# Antibody variants against a ribonuclease P protein

The target was the protein component of ribonuclease P from Balneolaceae, part of the enzyme that trims the 5′ leader from precursor tRNA.

Target sequence: MREKEPSNHTDSPDRRFTLSKSHILRGRRNFEELFSSSSLLTSKEVNLRYRTYPNADKNVLVGFIAPKKIGNAVKRIRTKRLLREAYRLNQHIITELPEITEMGLHYVFMAKHANLTFDMAERSVTDLLKQLRSTLTSKPSPI

Starting antibody Fv: VH: QITLKESGPTLVKPTQTLTLTCTFSGFSLSDKRMAVSWIRQPPGKALEWLALITGLDANFNNPSLKSRLTVTKDTSKNQVVLTMTNMDPVDTATYYCARSINNRGFDYWGQGTLVTVSS VL: DIQMTQSPSSLSTSVGDRVTITCRASQGIFYGLAWYQQKPGKAPKLLIYEASKLQSGVASRFSGSGSGTDFTFTISSLQPEDVATYFCQQSFFFPFTFGQGTKLEIK

Predicted starting complex, target first:
Amino acid sequence: MREKEPSNHTDSPDRRFTLSKSHILRGRRNFEELFSSSSLLTSKEVNLRYRTYPNADKNVLVGFIAPKKIGNAVKRIRTKRLLREAYRLNQHIITELPEITEMGLHYVFMAKHANLTFDMAERSVTDLLKQLRSTLTSKPSPI
Amino acid sequence: QITLKESGPTLVKPTQTLTLTCTFSGFSLSDKRMAVSWIRQPPGKALEWLALITGLDANFNNPSLKSRLTVTKDTSKNQVVLTMTNMDPVDTATYYCARSINNRGFDYWGQGTLVTVSS
Amino acid sequence: DIQMTQSPSSLSTSVGDRVTITCRASQGIFYGLAWYQQKPGKAPKLLIYEASKLQSGVASRFSGSGSGTDFTFTISSLQPEDVATYFCQQSFFFPFTFGQGTKLEIK
């Protein structure tokens, strides 16, 4: 698709910034399954745990955790909201990959502390999404 | 076959900078699942993880030593280099480099090199 | 940093006995725990990862269990070649941290 000015026809991504309930990882069992066998990526303010599945019926599901150790309930709720918003606006880094249509992916963003601004959260989440993209599109080393 | 080997000086004086090289084969840091860590073990004591480097600019240093550590890589040469400044006798230890996949623990280790810090 | 506390610090038992070593994390690490064997003058050898998964090439008499904060490592029938120090390592949060070890001897 050739880059051009907007017109009455837009084939540029009409990029979605919505994050519906159907794309949220929930339930204790699902988190336990993820954490039983997952990979860890890290950024300055946030950690990411993820697991891929060989078929797409597991879907692409995202979760957000503010551990109890980082603060009280008010701080944790705010922190989760910041992470969710940072992901929502930047999810396209992962969700628009062709590779994702053929696999399941569960990933959880976990705050390292509660004193985040939105800019800090967005930089960390974007960094993690880019690291994950690189991992998902890399070829394995030959052995 | 996967192998790792540490090389560098075995004796340094206090305040000097230590530079160790990990040379490995059988895998590459172009594979984003792979990581190489530096880990040390003082004589008779527990292991201490120092730093990790991956195929991206994802370098993570142990916060207790962060200002003293620099880890770099040369992916084409299959090398990772640890630089540790201001050495002190308490830094006397066997230094290992070790591989991990997806942070699942360290499945291959070098033989280790003992570094003694003494005047 | 997450402290890893092992028990016992040393253990002396007989060939053929069942050996049990425990590891406790100072906060929950889910399943992010590995077990290593280290013989004098040698690099550690990974035995168990993700709490219970046997590393390739490791004898089936070695096993691990647990989650959260409490983990157990078992040798079902001790062999002479199992004399070593064993230690746990949490791999869930940075920085990774190791237990102090359990020295296993044959009486």

The site centred on strand residues Ser39 to Thr42, Asn47, Arg49 and Met110. Around them lay a helix bearing Phe31 to Ser36, Pro67 to Lys69, Lys112, and the C-terminal stretch from Gln131 to Ile143.

All structures and binding outcomes here were computed, not measured. Antibody residues are marked heavy or light, and all others belong to the target. Numbering is sequential along each chain.

## Design 1: light F94T

Light Phe94 in CDR-L3 had no assignable contacts, because the starting antibody could not be placed reliably on the target. With threonine there, predicted affinity rose sharply, and this design became the reference.

Light Thr94 hydrogen-bonded to Thr42, Asn47 and Lys112. A small hydroxyl side chain probably suited this polar patch better than a bulky hydrophobic ring.

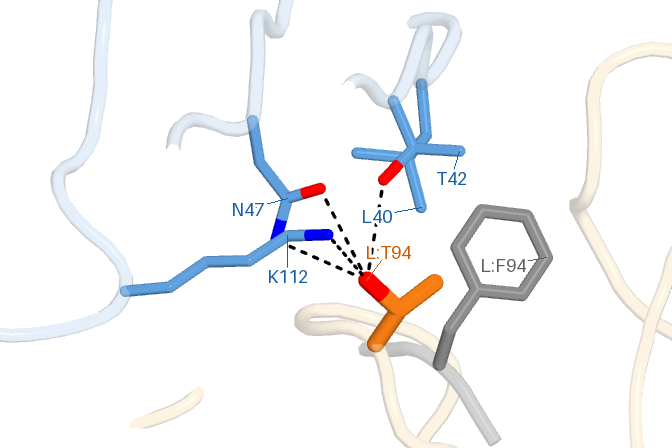
Light F94T near Leu40, Thr42, Asn47 and Lys112, with the old side chain gray, the new one orange and target residues blue. These views use one predicted model apiece and draw its polar contacts as dashes; the text counts only contacts that most of the models share.

## Design 2: heavy R33G/R104Y

Heavy Arg33 in CDR-H1 grazed Pro140, Ser141 and Ile143, while heavy Arg104 in CDR-H3 brushed Ser37 to Ser39. Replacing them with glycine and tyrosine reduced predicted binding, so the reference stood.

The glycine made no lasting contact. The tyrosine lay against Ser38 and hydrogen-bonded to its backbone and to Ser39, while heavy Lys32 and Leu56 gained packing on Thr135 and Ser134. Added contacts therefore did not guarantee improvement. Losing heavy Arg33 may have outweighed them, but neither change was tested alone.

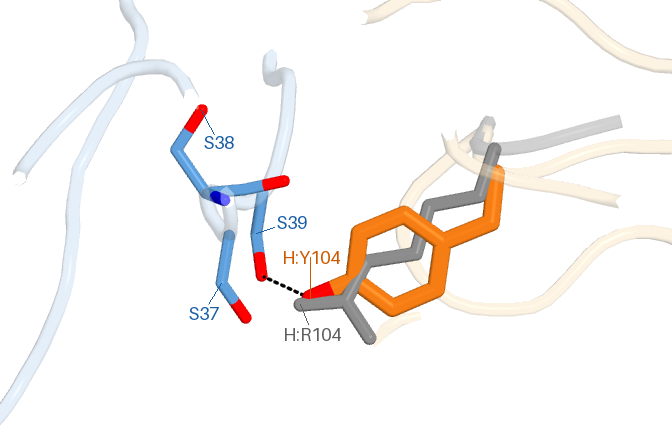
Heavy R104Y beside Ser37, Ser38 and Ser39.

## Design 3: light Y31F

Light Tyr31 in CDR-L1 hydrogen-bonded to Glu32 and rested on Ser36. Removing its hydroxyl left predicted binding essentially unchanged, and the change was not kept.

Phenylalanine retained only the Ser36 contact. Either the hydrogen bond was worth little, or new packing elsewhere, heavy Leu52 on Thr42 and light Phe30 on Phe31 of the target, compensated.

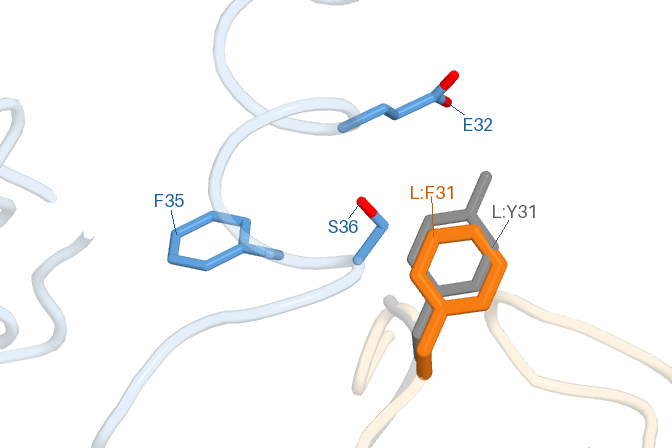
Light Y31F near Glu32, Phe35 and Ser36.

## Design 4: heavy K32G

Heavy Lys32 in CDR-H1, hydrogen-bonded to Ser134, became glycine. The design came out about level with the reference in the prediction and was set aside.

Glycine had no persistent contact, suggesting that this peripheral bond from a flexible side chain contributed little.

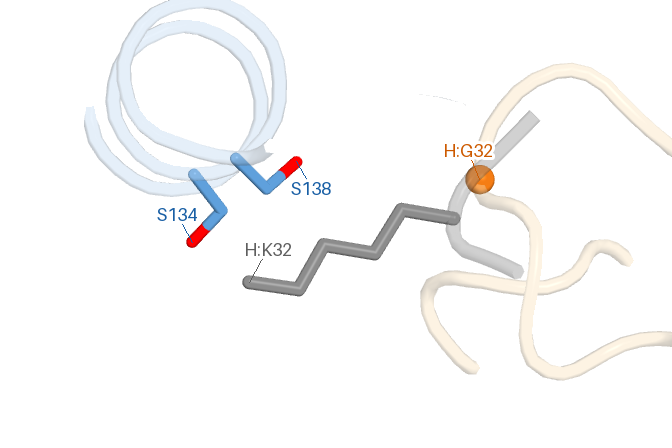
Heavy K32G beside Ser134 and Ser138.

## Design 5: light T94N

Asparagine replaced light Thr94, the partner of Thr42, Asn47 and Lys112. Predicted affinity fell steeply, and threonine stayed.

The variant had no reliable binding pose. Polarity alone was evidently insufficient, and threonine's compact, branched shape may have mattered too.

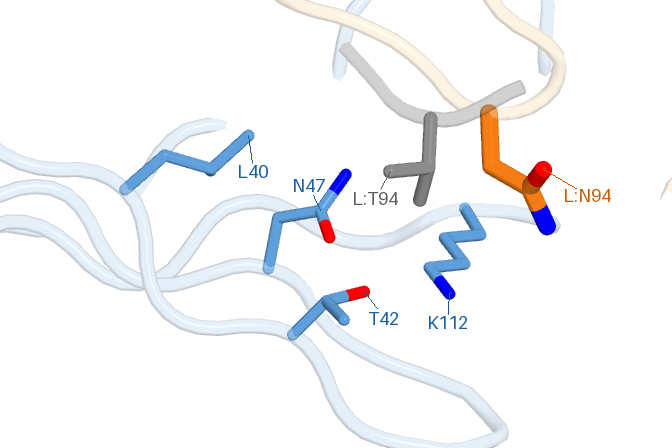
Light T94N laid onto the reference pose, with Leu40, Thr42, Asn47 and Lys112.

## Design 6: heavy L56T / light Y31I

Heavy Leu56 in CDR-H2, which leaned on Gln131, became threonine, and light Tyr31, contacting Glu32 and Ser36, became isoleucine. The pair came out far behind in the prediction and was dropped.

No dependable pose remained, so contacts could not explain the loss. Either β-branched replacement might have disturbed its loop or packed poorly.

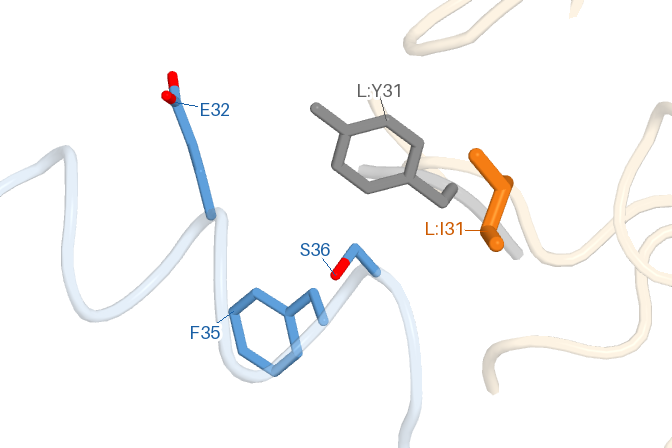
Light Y31I with Glu32, Phe35 and Ser36.

## Design 7: heavy R33V / light K53R

Valine replaced heavy Arg33, loosely touching the target's tail, and arginine replaced light Lys53 in CDR-L2, which bonded to the Ser36 backbone. Predicted affinity decreased, and neither change was retained.

Light Arg53 preserved that bond, but the valine made no stable contact. Heavy Asp31 gained packing on Ser141, and light Thr94 lost its bond to Lys112. Both designs lacking heavy Arg33 had fallen behind, hinting at its value without isolating it.

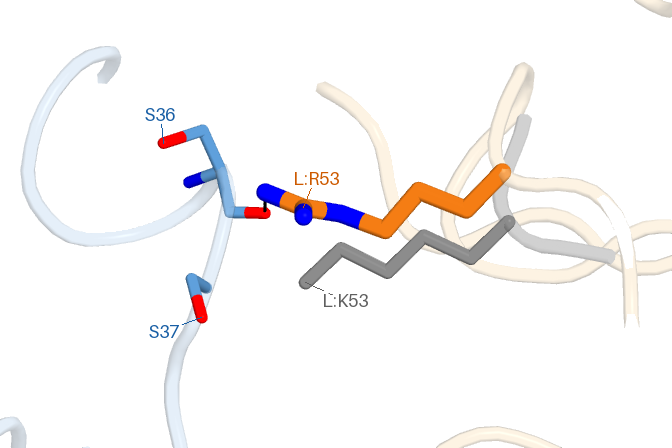
Light K53R beside Ser36 and Ser37.

## Design 8: heavy F60D / light F30Y

Heavy Phe60 in CDR-H2 lay against Lys112, and light Phe30 in CDR-L1 against Phe35. With aspartate and tyrosine in their places, predicted binding was greatly improved, giving a new reference.

Heavy Asp60 formed a salt bridge with Lys112 and touched Thr42. Light Tyr30 spread across the target's Phe31, Glu32 and Phe35. Light Thr94 lost its Thr42 bond but gained one from its backbone to Asn47. Charge pairing and broader helix coverage were both plausible causes, and their shares could not be separated.

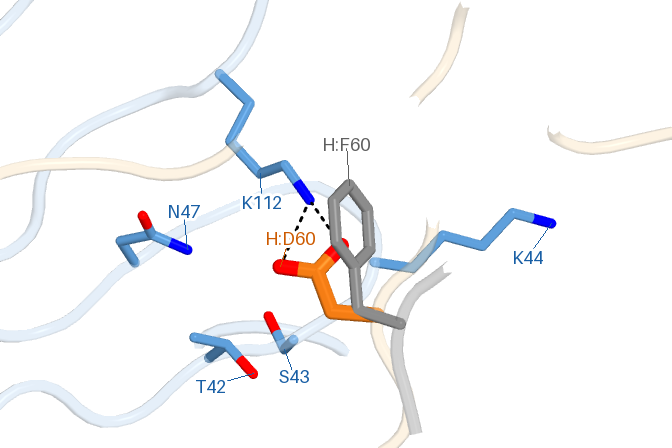
Heavy F60D among Thr42, Ser43, Lys44, Asn47 and Lys112.

## Design 9: heavy R104N / light S91Y

Heavy Arg104, skimming Ser37 to Ser39, became asparagine. Light Ser91 in CDR-L3, whose backbone bonded to Arg49, became tyrosine. Predicted affinity increased, and both changes entered the reference.

Heavy Asn104 hydrogen-bonded to Arg49 and the Ser38 backbone, while light Tyr91 kept the existing backbone bond. New bonds joined heavy Asp60 to Thr42, heavy Asn102 to Ser39, and the light Thr94 backbone to Lys69, although light Phe93 left Asn47. A neutral amide probably suited the vicinity of Arg49 better than another positive charge, but the tyrosine may also have helped.

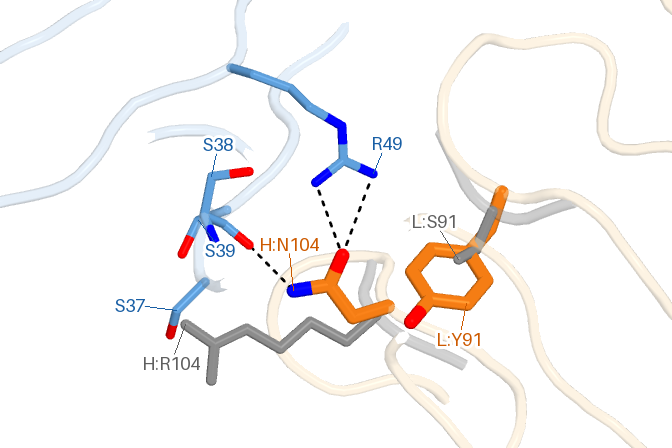
Heavy R104N and light S91Y with Ser37, Ser38, Ser39 and Arg49.

## Design 10: heavy N59T / light Y31Q

Threonine replaced heavy Asn59 in CDR-H2, barely reaching Thr42, and glutamine replaced light Tyr31 on Glu32 and Ser36. Predicted affinity hardly moved, and the reference was retained.

The threonine remained marginal. Glutamine lost Glu32 but held Ser36, as phenylalanine had, again suggesting that the Glu32 bond was dispensable.

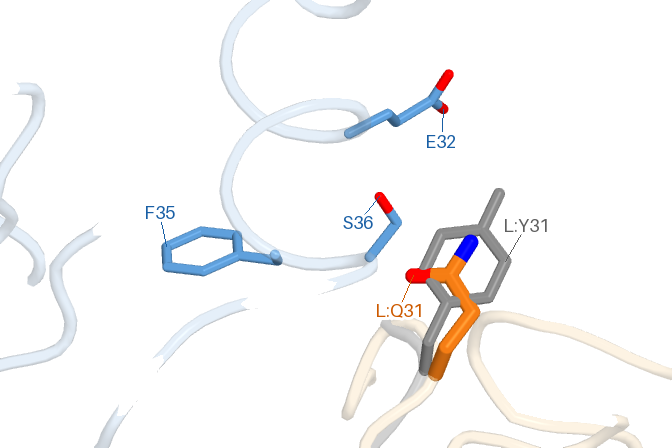
Light Y31Q near Glu32, Phe35 and Ser36.

## Design 11: light F93D/T94D

Light Phe93 covered Pro67, Lys69 and Met110, and light Thr94 bonded to Asn47 and Lys69. Making both aspartate greatly reduced predicted binding, so the pair was discarded.

Light Asp93 formed a salt bridge with Lys69, and light Asp94 another with Lys112. However, the aromatic packing vanished, and light Gln27 lost its hold on Lys69. The bridges probably could not repay the lost packing and the cost of desolvating adjacent carboxylates, though either change might have dominated.

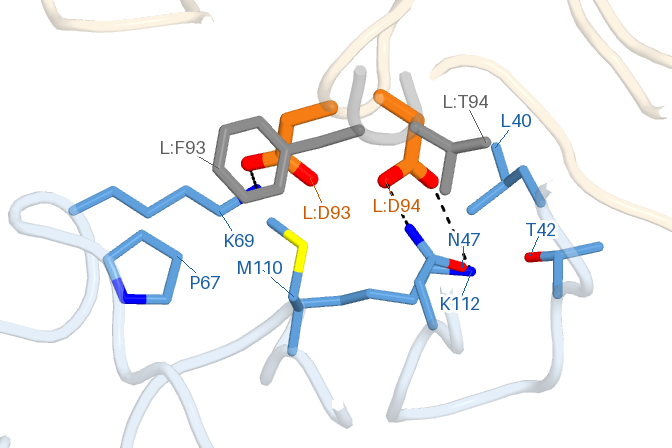
Light F93D/T94D with Asn47, Pro67, Lys69, Met110 and Lys112.

## Design 12: heavy I101V

Heavy Ile101 in CDR-H3, resting on Ile143, was shortened to valine. Predicted binding was about the same, and isoleucine stayed.

Valine still reached Ile143, so the extra carbon seemed unnecessary. Light Phe93 lost its Lys69 contact without evident cost.

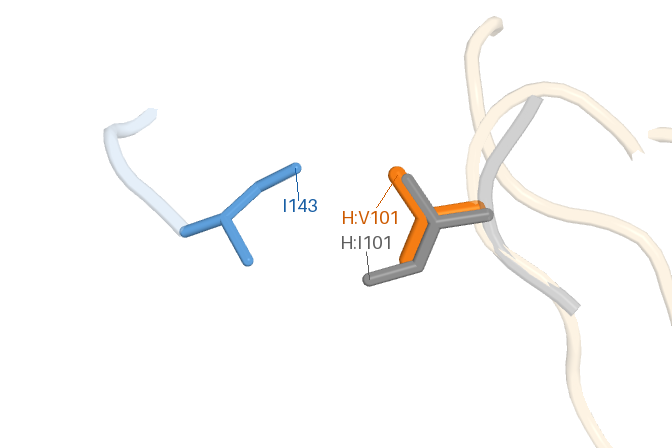
Heavy I101V beside Ile143.

## Design 13: heavy A58S

Heavy Ala58 in CDR-H2, lightly touching Thr42 and Gln131, became serine. Predicted affinity held roughly steady, and the change was not adopted.

Serine touched the same residues just as faintly, apparently finding no partner for its hydroxyl. The bonds from heavy Asp60 to Thr42 and heavy Asn102 to Ser39 disappeared, suggesting neither was essential.

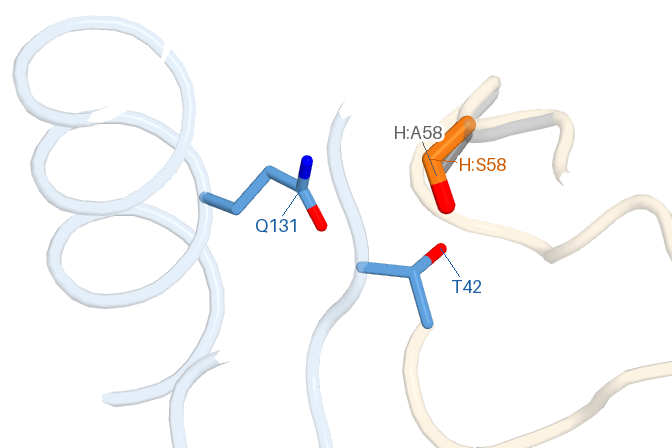
Heavy A58S near Thr42 and Gln131.

## Design 14: heavy N102Y

Heavy Asn102 in CDR-H3 packed against and bonded to Ser39, and paired backbone to backbone with Leu40. Tyrosine left predicted binding practically unchanged, so the reference remained.

The Ser39 bond was lost, as was light Phe93's contact with Lys69, but the Ser39 packing and Leu40 pairing survived. This position probably worked mainly through its backbone.

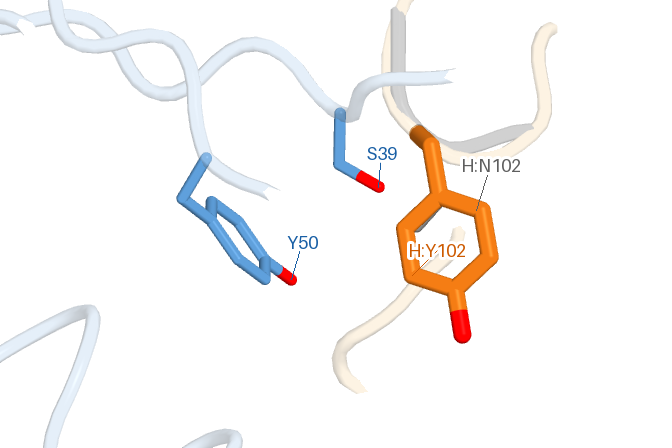
Heavy N102Y with Ser39 and Tyr50.

## The final design and what the target favored

Design 9 was the best overall, far ahead of the start in the prediction and with a confidently modelled interface. It carried heavy F60D/R104N and light F30Y/S91Y/F94T.

Final sequence: VH: QITLKESGPTLVKPTQTLTLTCTFSGFSLSDKRMAVSWIRQPPGKALEWLALITGLDANDNNPSLKSRLTVTKDTSKNQVVLTMTNMDPVDTATYYCARSINNNGFDYWGQGTLVTVSS VL: DIQMTQSPSSLSTSVGDRVTITCRASQGIYYGLAWYQQKPGKAPKLLIYEASKLQSGVASRFSGSGSGTDFTFTISSLQPEDVATYFCQQYFFTPFTFGQGTKLEIK

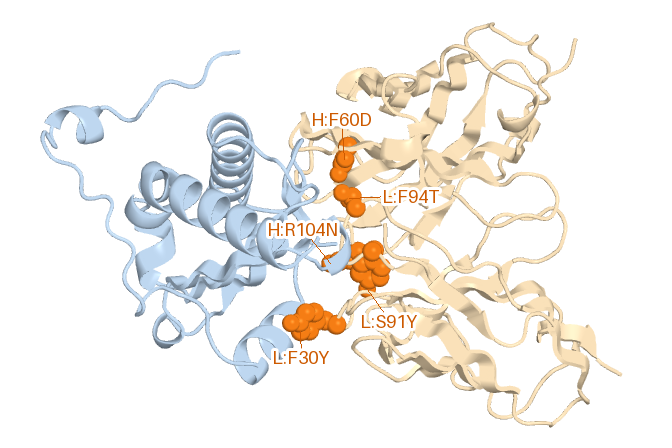
The final complex, with the target pale blue, the antibody pale orange and side chains differing from the start as orange spheres.

The predictions favored compact polar residues facing the target's strands and Lys112. Threonine at light 94 had the clearest support. Aspartate at heavy 60 opposite Lys112 and asparagine at heavy 104 beside Arg49 were each favored as part of a pair, with tyrosines at light 30 and 91 respectively. Aromatic rings supplied the packing: light Tyr30 on the helix, light Phe92 on Phe35, Arg49 and Met110, light Phe93 on Pro67 and Met110, and light Phe96 on Leu40. Heavy Asn102 and Asn103 held the Leu40 backbone, while heavy Arg33 and Ile101 met the tail.

Heavy 32, 58, 59, 101 and 102 tolerated the substitutions tried, and light 31 accepted phenylalanine or glutamine. The predictions disfavored phenylalanine or asparagine at light 94, paired aspartates at light 93 and 94, heavy L56T combined with light Y31I, and both pairs that removed heavy Arg33.